Researcher: The target is acylphosphatase from Lentilactobacillus: MNDKIQTVKMNASGRVQGVGFRWSTIQLAESLNISGWVKNEIDGSVSILASGESENLAQFIQKIKNSPTPFAKVKSLQVNYIAKRVNKGFNVKY

The starting minibinder is: MSKKEKAVLWMKAFVKGASKKDKREALVAMKELLKERRKELLAEGKSESKAFKKAKKVLKKMEADPKNDKLLVPAAAAFFED

This is the structural model for those sequences.
């Protein structure tokens, strides 16, 4: 149960673009062995696909929710668990 | 670990590992944050703090020499000084 692979699609709103958010998200994903991508959206939000072991994924979500850079301010974070197989690696998606 | 110490550690890693474009974006974002803080101070009838003035000086110095991206570190420290 604790090592189950889970996948989430997330959207972060607030001061989240241009503040090192995507860079920090990649660093965090690599440190927690999370696969997926991070994308700036036209509306100023950031979308994240994240897949990994449940404990590491929970830590990833919490760190994103609490703003992964000192200059970001995540005002809200939508988190949706989905059934999706995600290839290894974590990159910026354009 | 204090907010200042966390910000300094984060910024040191960011300066070492992030692209030139990302560092320029961070400079722009910090300038916008200073503008927001100045507007708040004016609305409250308050003057600029010592820490605010220090952050402003460091960012102005970096604008004059944008290749000196190491200045983002002391700017981050100044942002989170009391």

Modeller: All structures and binding outcomes here are predictions from modelled target–binder complexes, not measurements.

Researcher: The binder's Phe14, in helix 1, rests against the target's Gly20 and Trp23. Is F14V a gain or a loss for binding?

Modeller: A large predicted loss. The variant cannot be placed reliably on the target, so its contacts are unknown. Valine probably lacks the reach and flat face to cover Trp23.

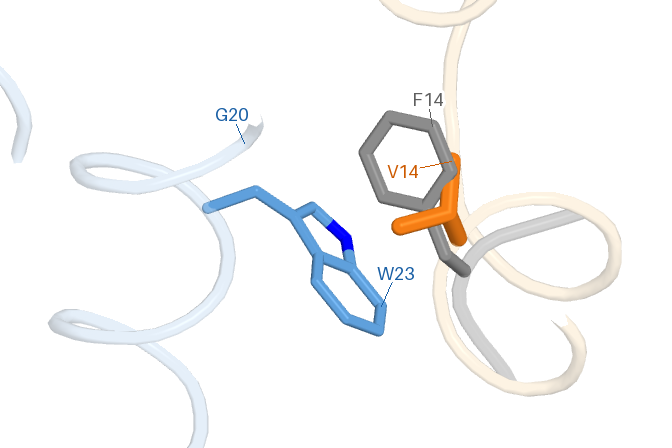
F14V is laid onto the earlier design's pose by target Gly20 and Trp23, with the old side chain gray, the new orange and target residues blue. Each close-up shows one of several predicted models, with close polar atoms joined by dashes; the description keeps to bonds found in a majority of the models.

Researcher: The binder's Ala7, also in helix 1, touches target Pro70. Does A7Y reduce binding?

Modeller: Yes, predicted binding falls sharply. Tyrosine still touches Pro70, and binder Asp22 gains a salt bridge with target Arg22. These contacts don't explain the loss, though the ring may be too bulky here.

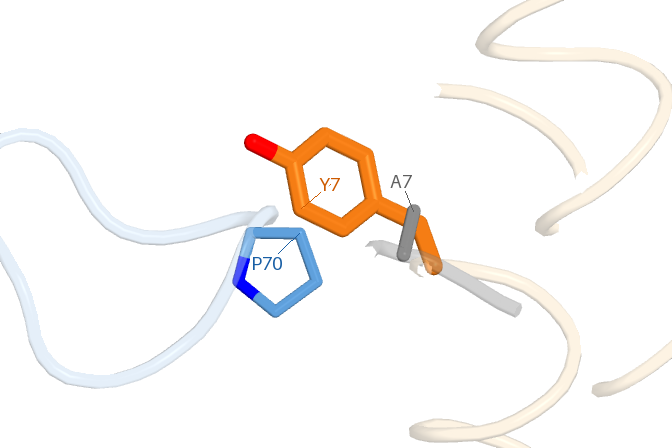
A7Y is shown with target Pro70.

Researcher: In helix 2, binder Leu33 lies against target Arg15 and Phe71. Does L33P push affinity up or down?

Modeller: Far down, in the prediction. Proline keeps neither contact and, lacking a backbone amide hydrogen, may also disturb the helix.

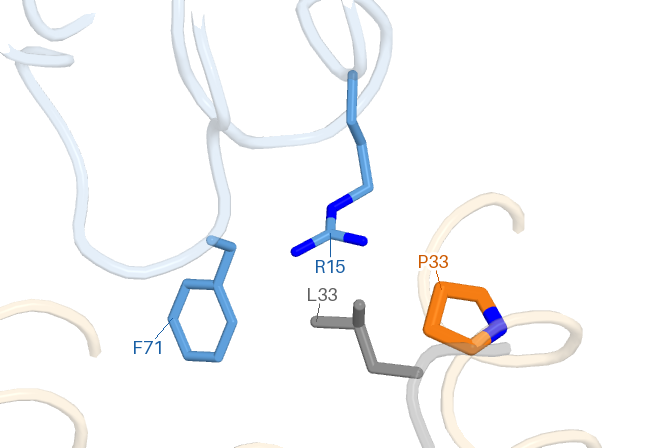
L33P is shown with target Arg15 and Phe71.

Researcher: Can I order L33A, trimming that same leucine, without worrying about losing binding?

Modeller: No, predicted binding drops. Alanine has no stable contact with the target, although binder Ala7 now reaches target Phe71 and binder Ala29 meets target Gly18. Since alanine suits helices, the loss suggests that leucine's side chain itself matters.

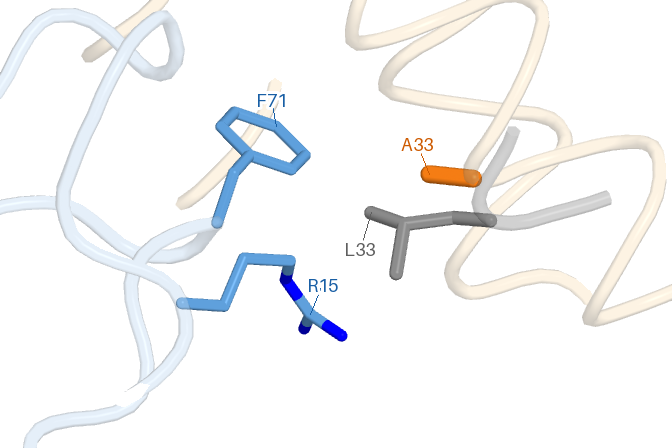
L33A is shown with target Arg15 and Phe71.

Researcher: Ala18, in a binder loop, touches target Trp23. Is A18K a gain or a loss?

Modeller: A large computed loss, with no trustworthy bound arrangement to inspect. A long, charged side chain may fit poorly where a methyl group met the tryptophan.

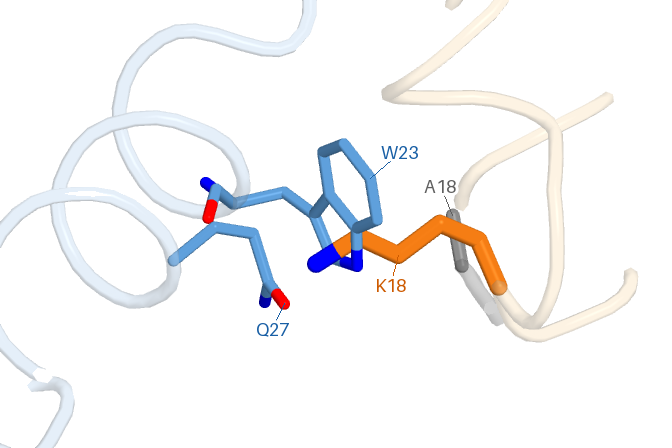
A18K is laid onto the earlier design's pose by target Trp23 and Gln27.

Researcher: Does A18I, a nonpolar replacement for that alanine beside Trp23, reduce binding?

Modeller: Yes, modelled binding is much weaker. Isoleucine retains Trp23, while binder Ala7 and Leu33 add contacts with target Phe71 and Val19, respectively. That leaves the loss unexplained, but both substitutions suggest this loop needs a small residue.

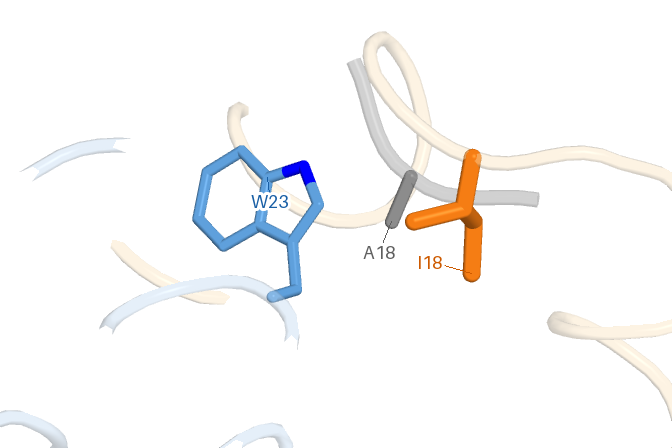
A18I is shown with target Trp23.

Researcher: Back at binder Leu33, against target Arg15 and Phe71, does L33D move affinity up or down?

Modeller: Down, by prediction. Aspartate forms a salt bridge with Arg15 but gives up leucine's packing against both residues. The charge pair apparently cannot make up for that.

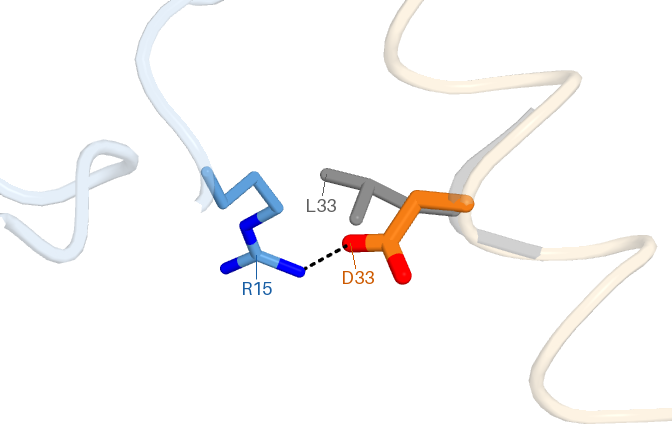
L33D is shown by target Arg15, with the old binder laid onto the new pose.

Researcher: The binder's Ala76, in helix 4, touches target Phe71. Can I order A76Y without losing binding?

Modeller: No, binding is expected to drop steeply. No dependable pose emerges. Tyrosine plausibly fills space that Phe71 needs among the binder's helices.

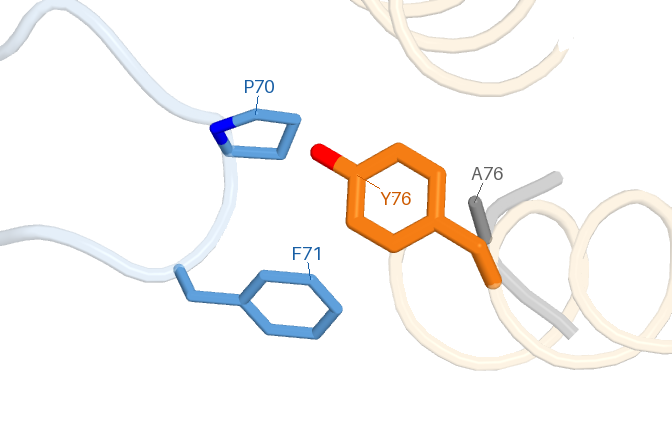
A76Y is shown with target Pro70 and Phe71.

Researcher: Ser47, in a binder loop, has no lasting contact with the target. Is S47E a gain or a loss?

Modeller: A large predicted gain, so S47E is carried forward in the best design so far. Glutamate makes no lasting contact either, though binder Ala7 picks up target Phe71. That contact also appears in losing variants, so the cause remains unclear.

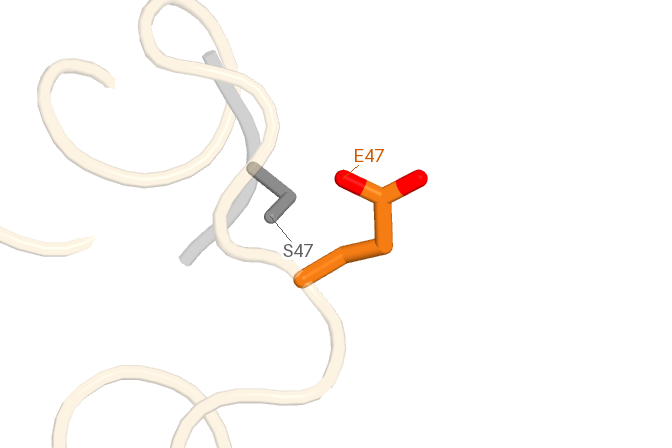
S47E is shown with no target residue close enough to draw.

Researcher: The next step pairs E63K with F79Y. Binder Glu63, in helix 3, has no regular target partner, while Phe79, in helix 4, meets target Phe71. Does the pair reduce binding?

Modeller: No, it increases predicted binding, and both substitutions are kept. Lys63 stays off the interface, and Tyr79 preserves the aromatic contact with Phe71. The contacts reveal no cause, and neither substitution can be credited alone.

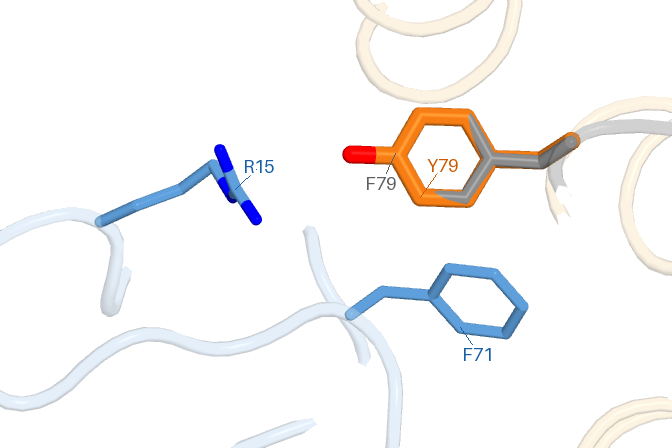
F79Y is shown with target Arg15 and Phe71.

Researcher: On that background, does L33S, replacing the binder leucine against target Arg15 and Phe71, push affinity up or down?

Modeller: Computed affinity goes far down. Serine hydrogen-bonds to Arg15, but both it and binder Ala7 are out of contact with Phe71. A small polar group probably leaves that ring poorly covered.

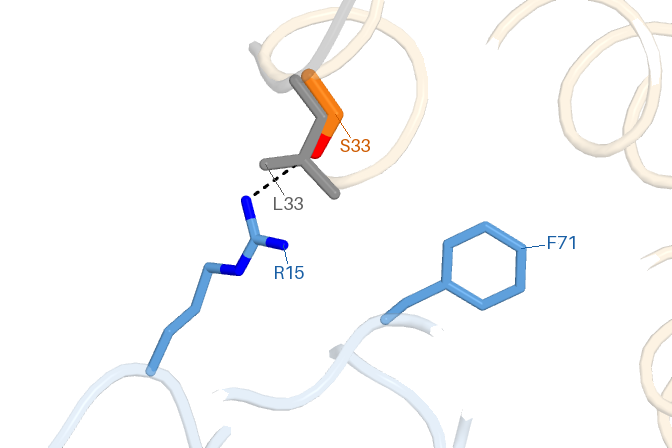
L33S is shown with target Arg15 and Phe71.

Researcher: Can I safely order F14M, replacing the binder ring that covers target Gly20 and Trp23?

Modeller: No, expect a large drop in binding. Methionine keeps Trp23 but loses Gly20, while binder Glu36 gains a salt bridge with target Arg15. A flexible chain seems a poor stand-in for a broad ring.

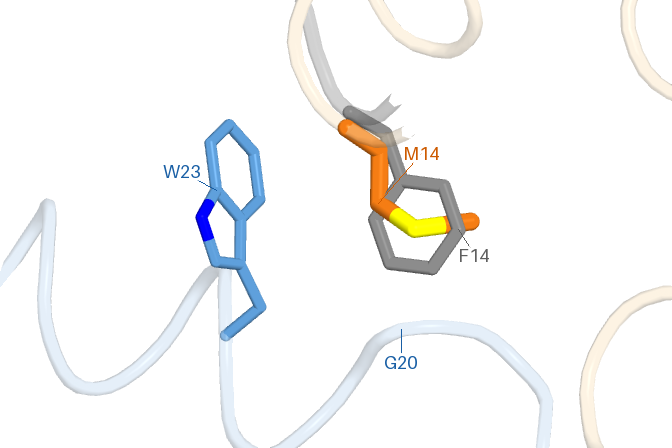
F14M is shown with target Gly20 and Trp23.

Researcher: Is F14Q, at that same contact with Gly20 and Trp23, a gain or a loss?

Modeller: A large predicted loss, and the binder's placement is too uncertain to assign contacts. Glutamine's polar amide is presumably ill suited to a patch that favors an aromatic face.

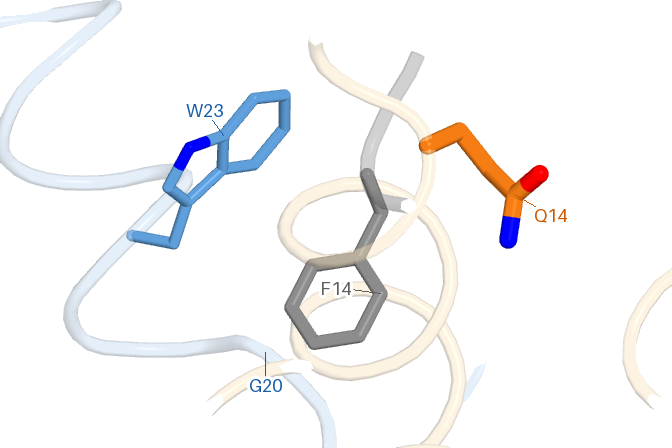
F14Q is laid onto the earlier design's pose by target Gly20 and Trp23.

Researcher: The binder's Ala26, in helix 2, only grazes target Gly18. Does A26H reduce binding?

Modeller: No, modelled binding increases, and A26H joins the best design so far. Histidine hydrogen-bonds to the backbone of target Val19 and nestles against Val19 and Phe71. Its ring likely fills unused space while giving the target loop a polar partner.

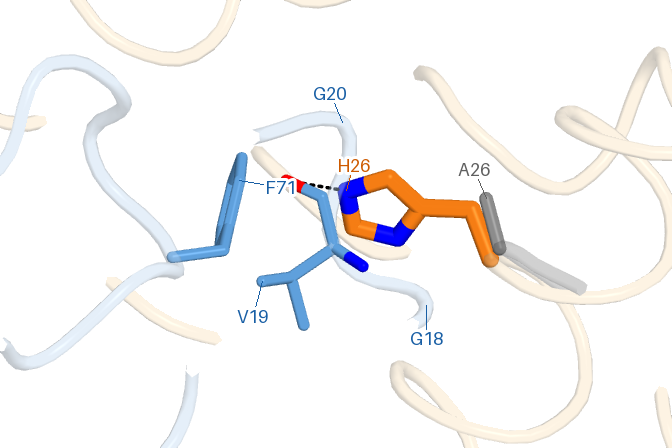
A26H is shown with target Gly18, Val19, Gly20 and Phe71.

Researcher: Binder Met11, in helix 1, touches target Phe71, and binder Leu33 touches target Arg15 and Phe71. Do M11V and L33Q together send affinity up or down?

Modeller: Far down, as predicted against the best design so far. Val11 keeps Phe71, while Gln33 touches and hydrogen-bonds to Arg15 but leaves Phe71. Binder Ala7 and Tyr79 also lose Phe71, and binder His26 loses its hydrogen bond. The pocket around Phe71 seems to loosen, though this step cannot separate the two substitutions.

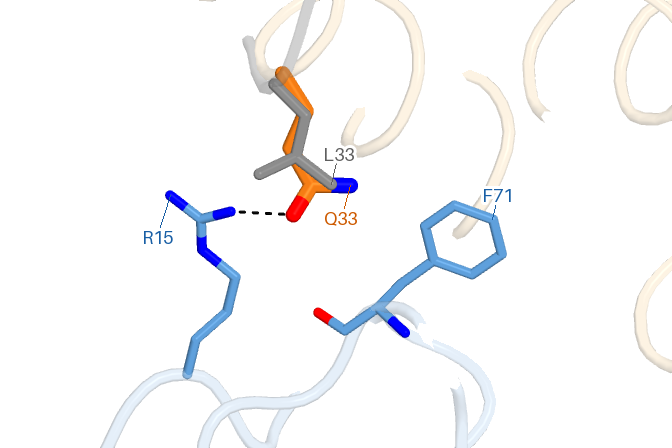
L33Q is shown with target Arg15 and Phe71.

Researcher: Can I order L33E alone, exchanging that leucine by Arg15 and Phe71, without losing binding?

Modeller: No, predicted binding drops heavily. Glutamate lies along Arg15 and forms a salt bridge with it, but neither it nor binder Tyr79 touches Phe71. As with aspartate, charge pairing seems a poor trade for hydrophobic fit.

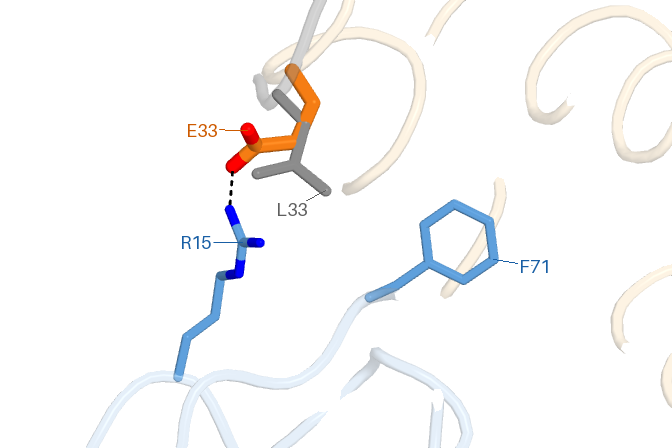
L33E is shown with target Arg15 and Phe71.

Researcher: Is F14I a gain or a loss, given binder Phe14's contacts with target Gly20 and Trp23?

Modeller: A large modelled loss. Isoleucine retains only Trp23, which binder Trp10 and Ala18 no longer touch. Binder His26 now meets Gly20, moving its hydrogen bond to that backbone from target Val19, and binder Ala29 reaches target Gly18. The phenyl ring may help keep its neighbors in register.

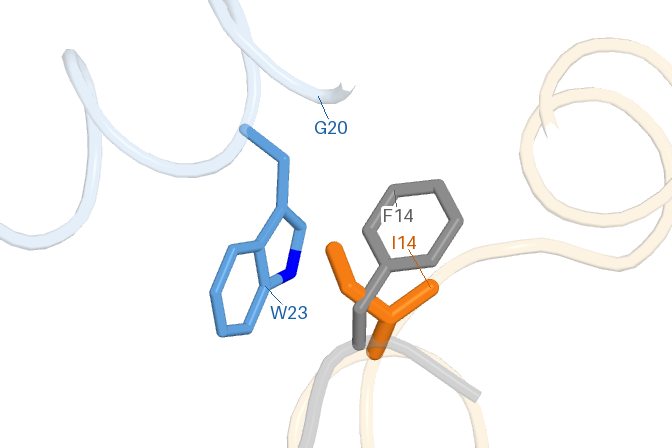
F14I is shown with target Gly20 and Trp23.

Researcher: Does L33W, enlarging the binder residue against target Arg15 and Phe71, reduce binding?

Modeller: Yes, greatly, in the prediction. Tryptophan keeps both contacts and adds target Val19, but binder Tyr79 loses Phe71 and binder Phe80 loses target Pro70. Its bulk probably displaces helix 4, suggesting that size matters alongside hydrophobicity.

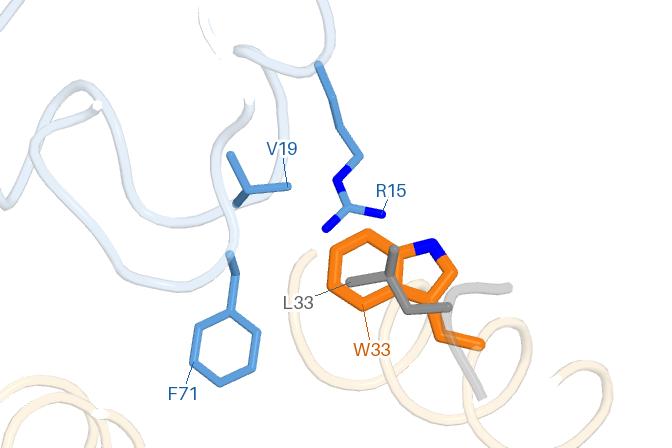
L33W is shown with target Arg15, Val19 and Phe71.

Researcher: Which design is best overall?

Modeller: The one carrying A26H, S47E, E63K and F79Y. It has a confidently modelled interface and is predicted to bind far better than the start: MSKKEKAVLWMKAFVKGASKKDKREHLVAMKELLKERRKELLAEGKEESKAFKKAKKVLKKMKADPKNDKLLVPAAAAYFED

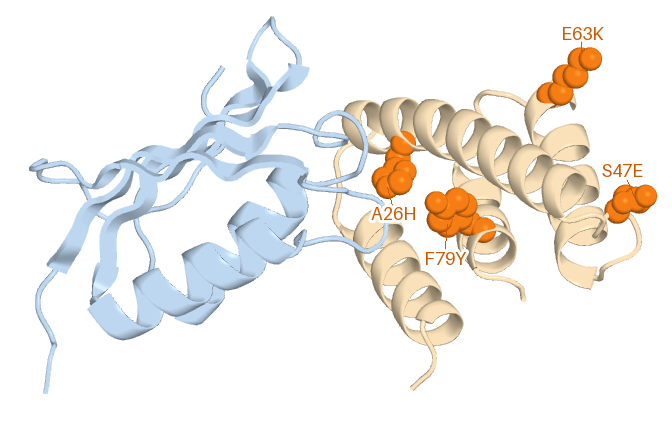
The whole final complex shows the target in pale blue and the binder in pale orange, with side chains that differ from the start as orange spheres.

Researcher: What does this target want from a binder?

Modeller: The predictions favor a close fit around two target rings, Phe71 and Trp23. The binder surrounds Phe71 with a largely hydrophobic pocket of Ala7, Trp10, Met11, His26, Met30, Leu33, Ala76, Tyr79 and Phe80, and covers Trp23 with Trp10, Phe14 and Ala18. Binder Trp10 spans both patches and hydrogen-bonds to target Ser24, and binder Asp22 pairs with target Arg22, though no step tests either.

On the binder, they favor small side chains at 7, 18 and 76, phenylalanine at 14, leucine at 33, and a histidine at 26 that reaches the target's backbone. Phenylalanine or tyrosine serves at 79, and glutamate at 47 is favored for unclear reasons. They argue against enlarging those three alanines, removing the ring at 14, or trading Leu33 for something smaller, bulkier, polar or helix-breaking, even when that adds a hydrogen bond or salt bridge.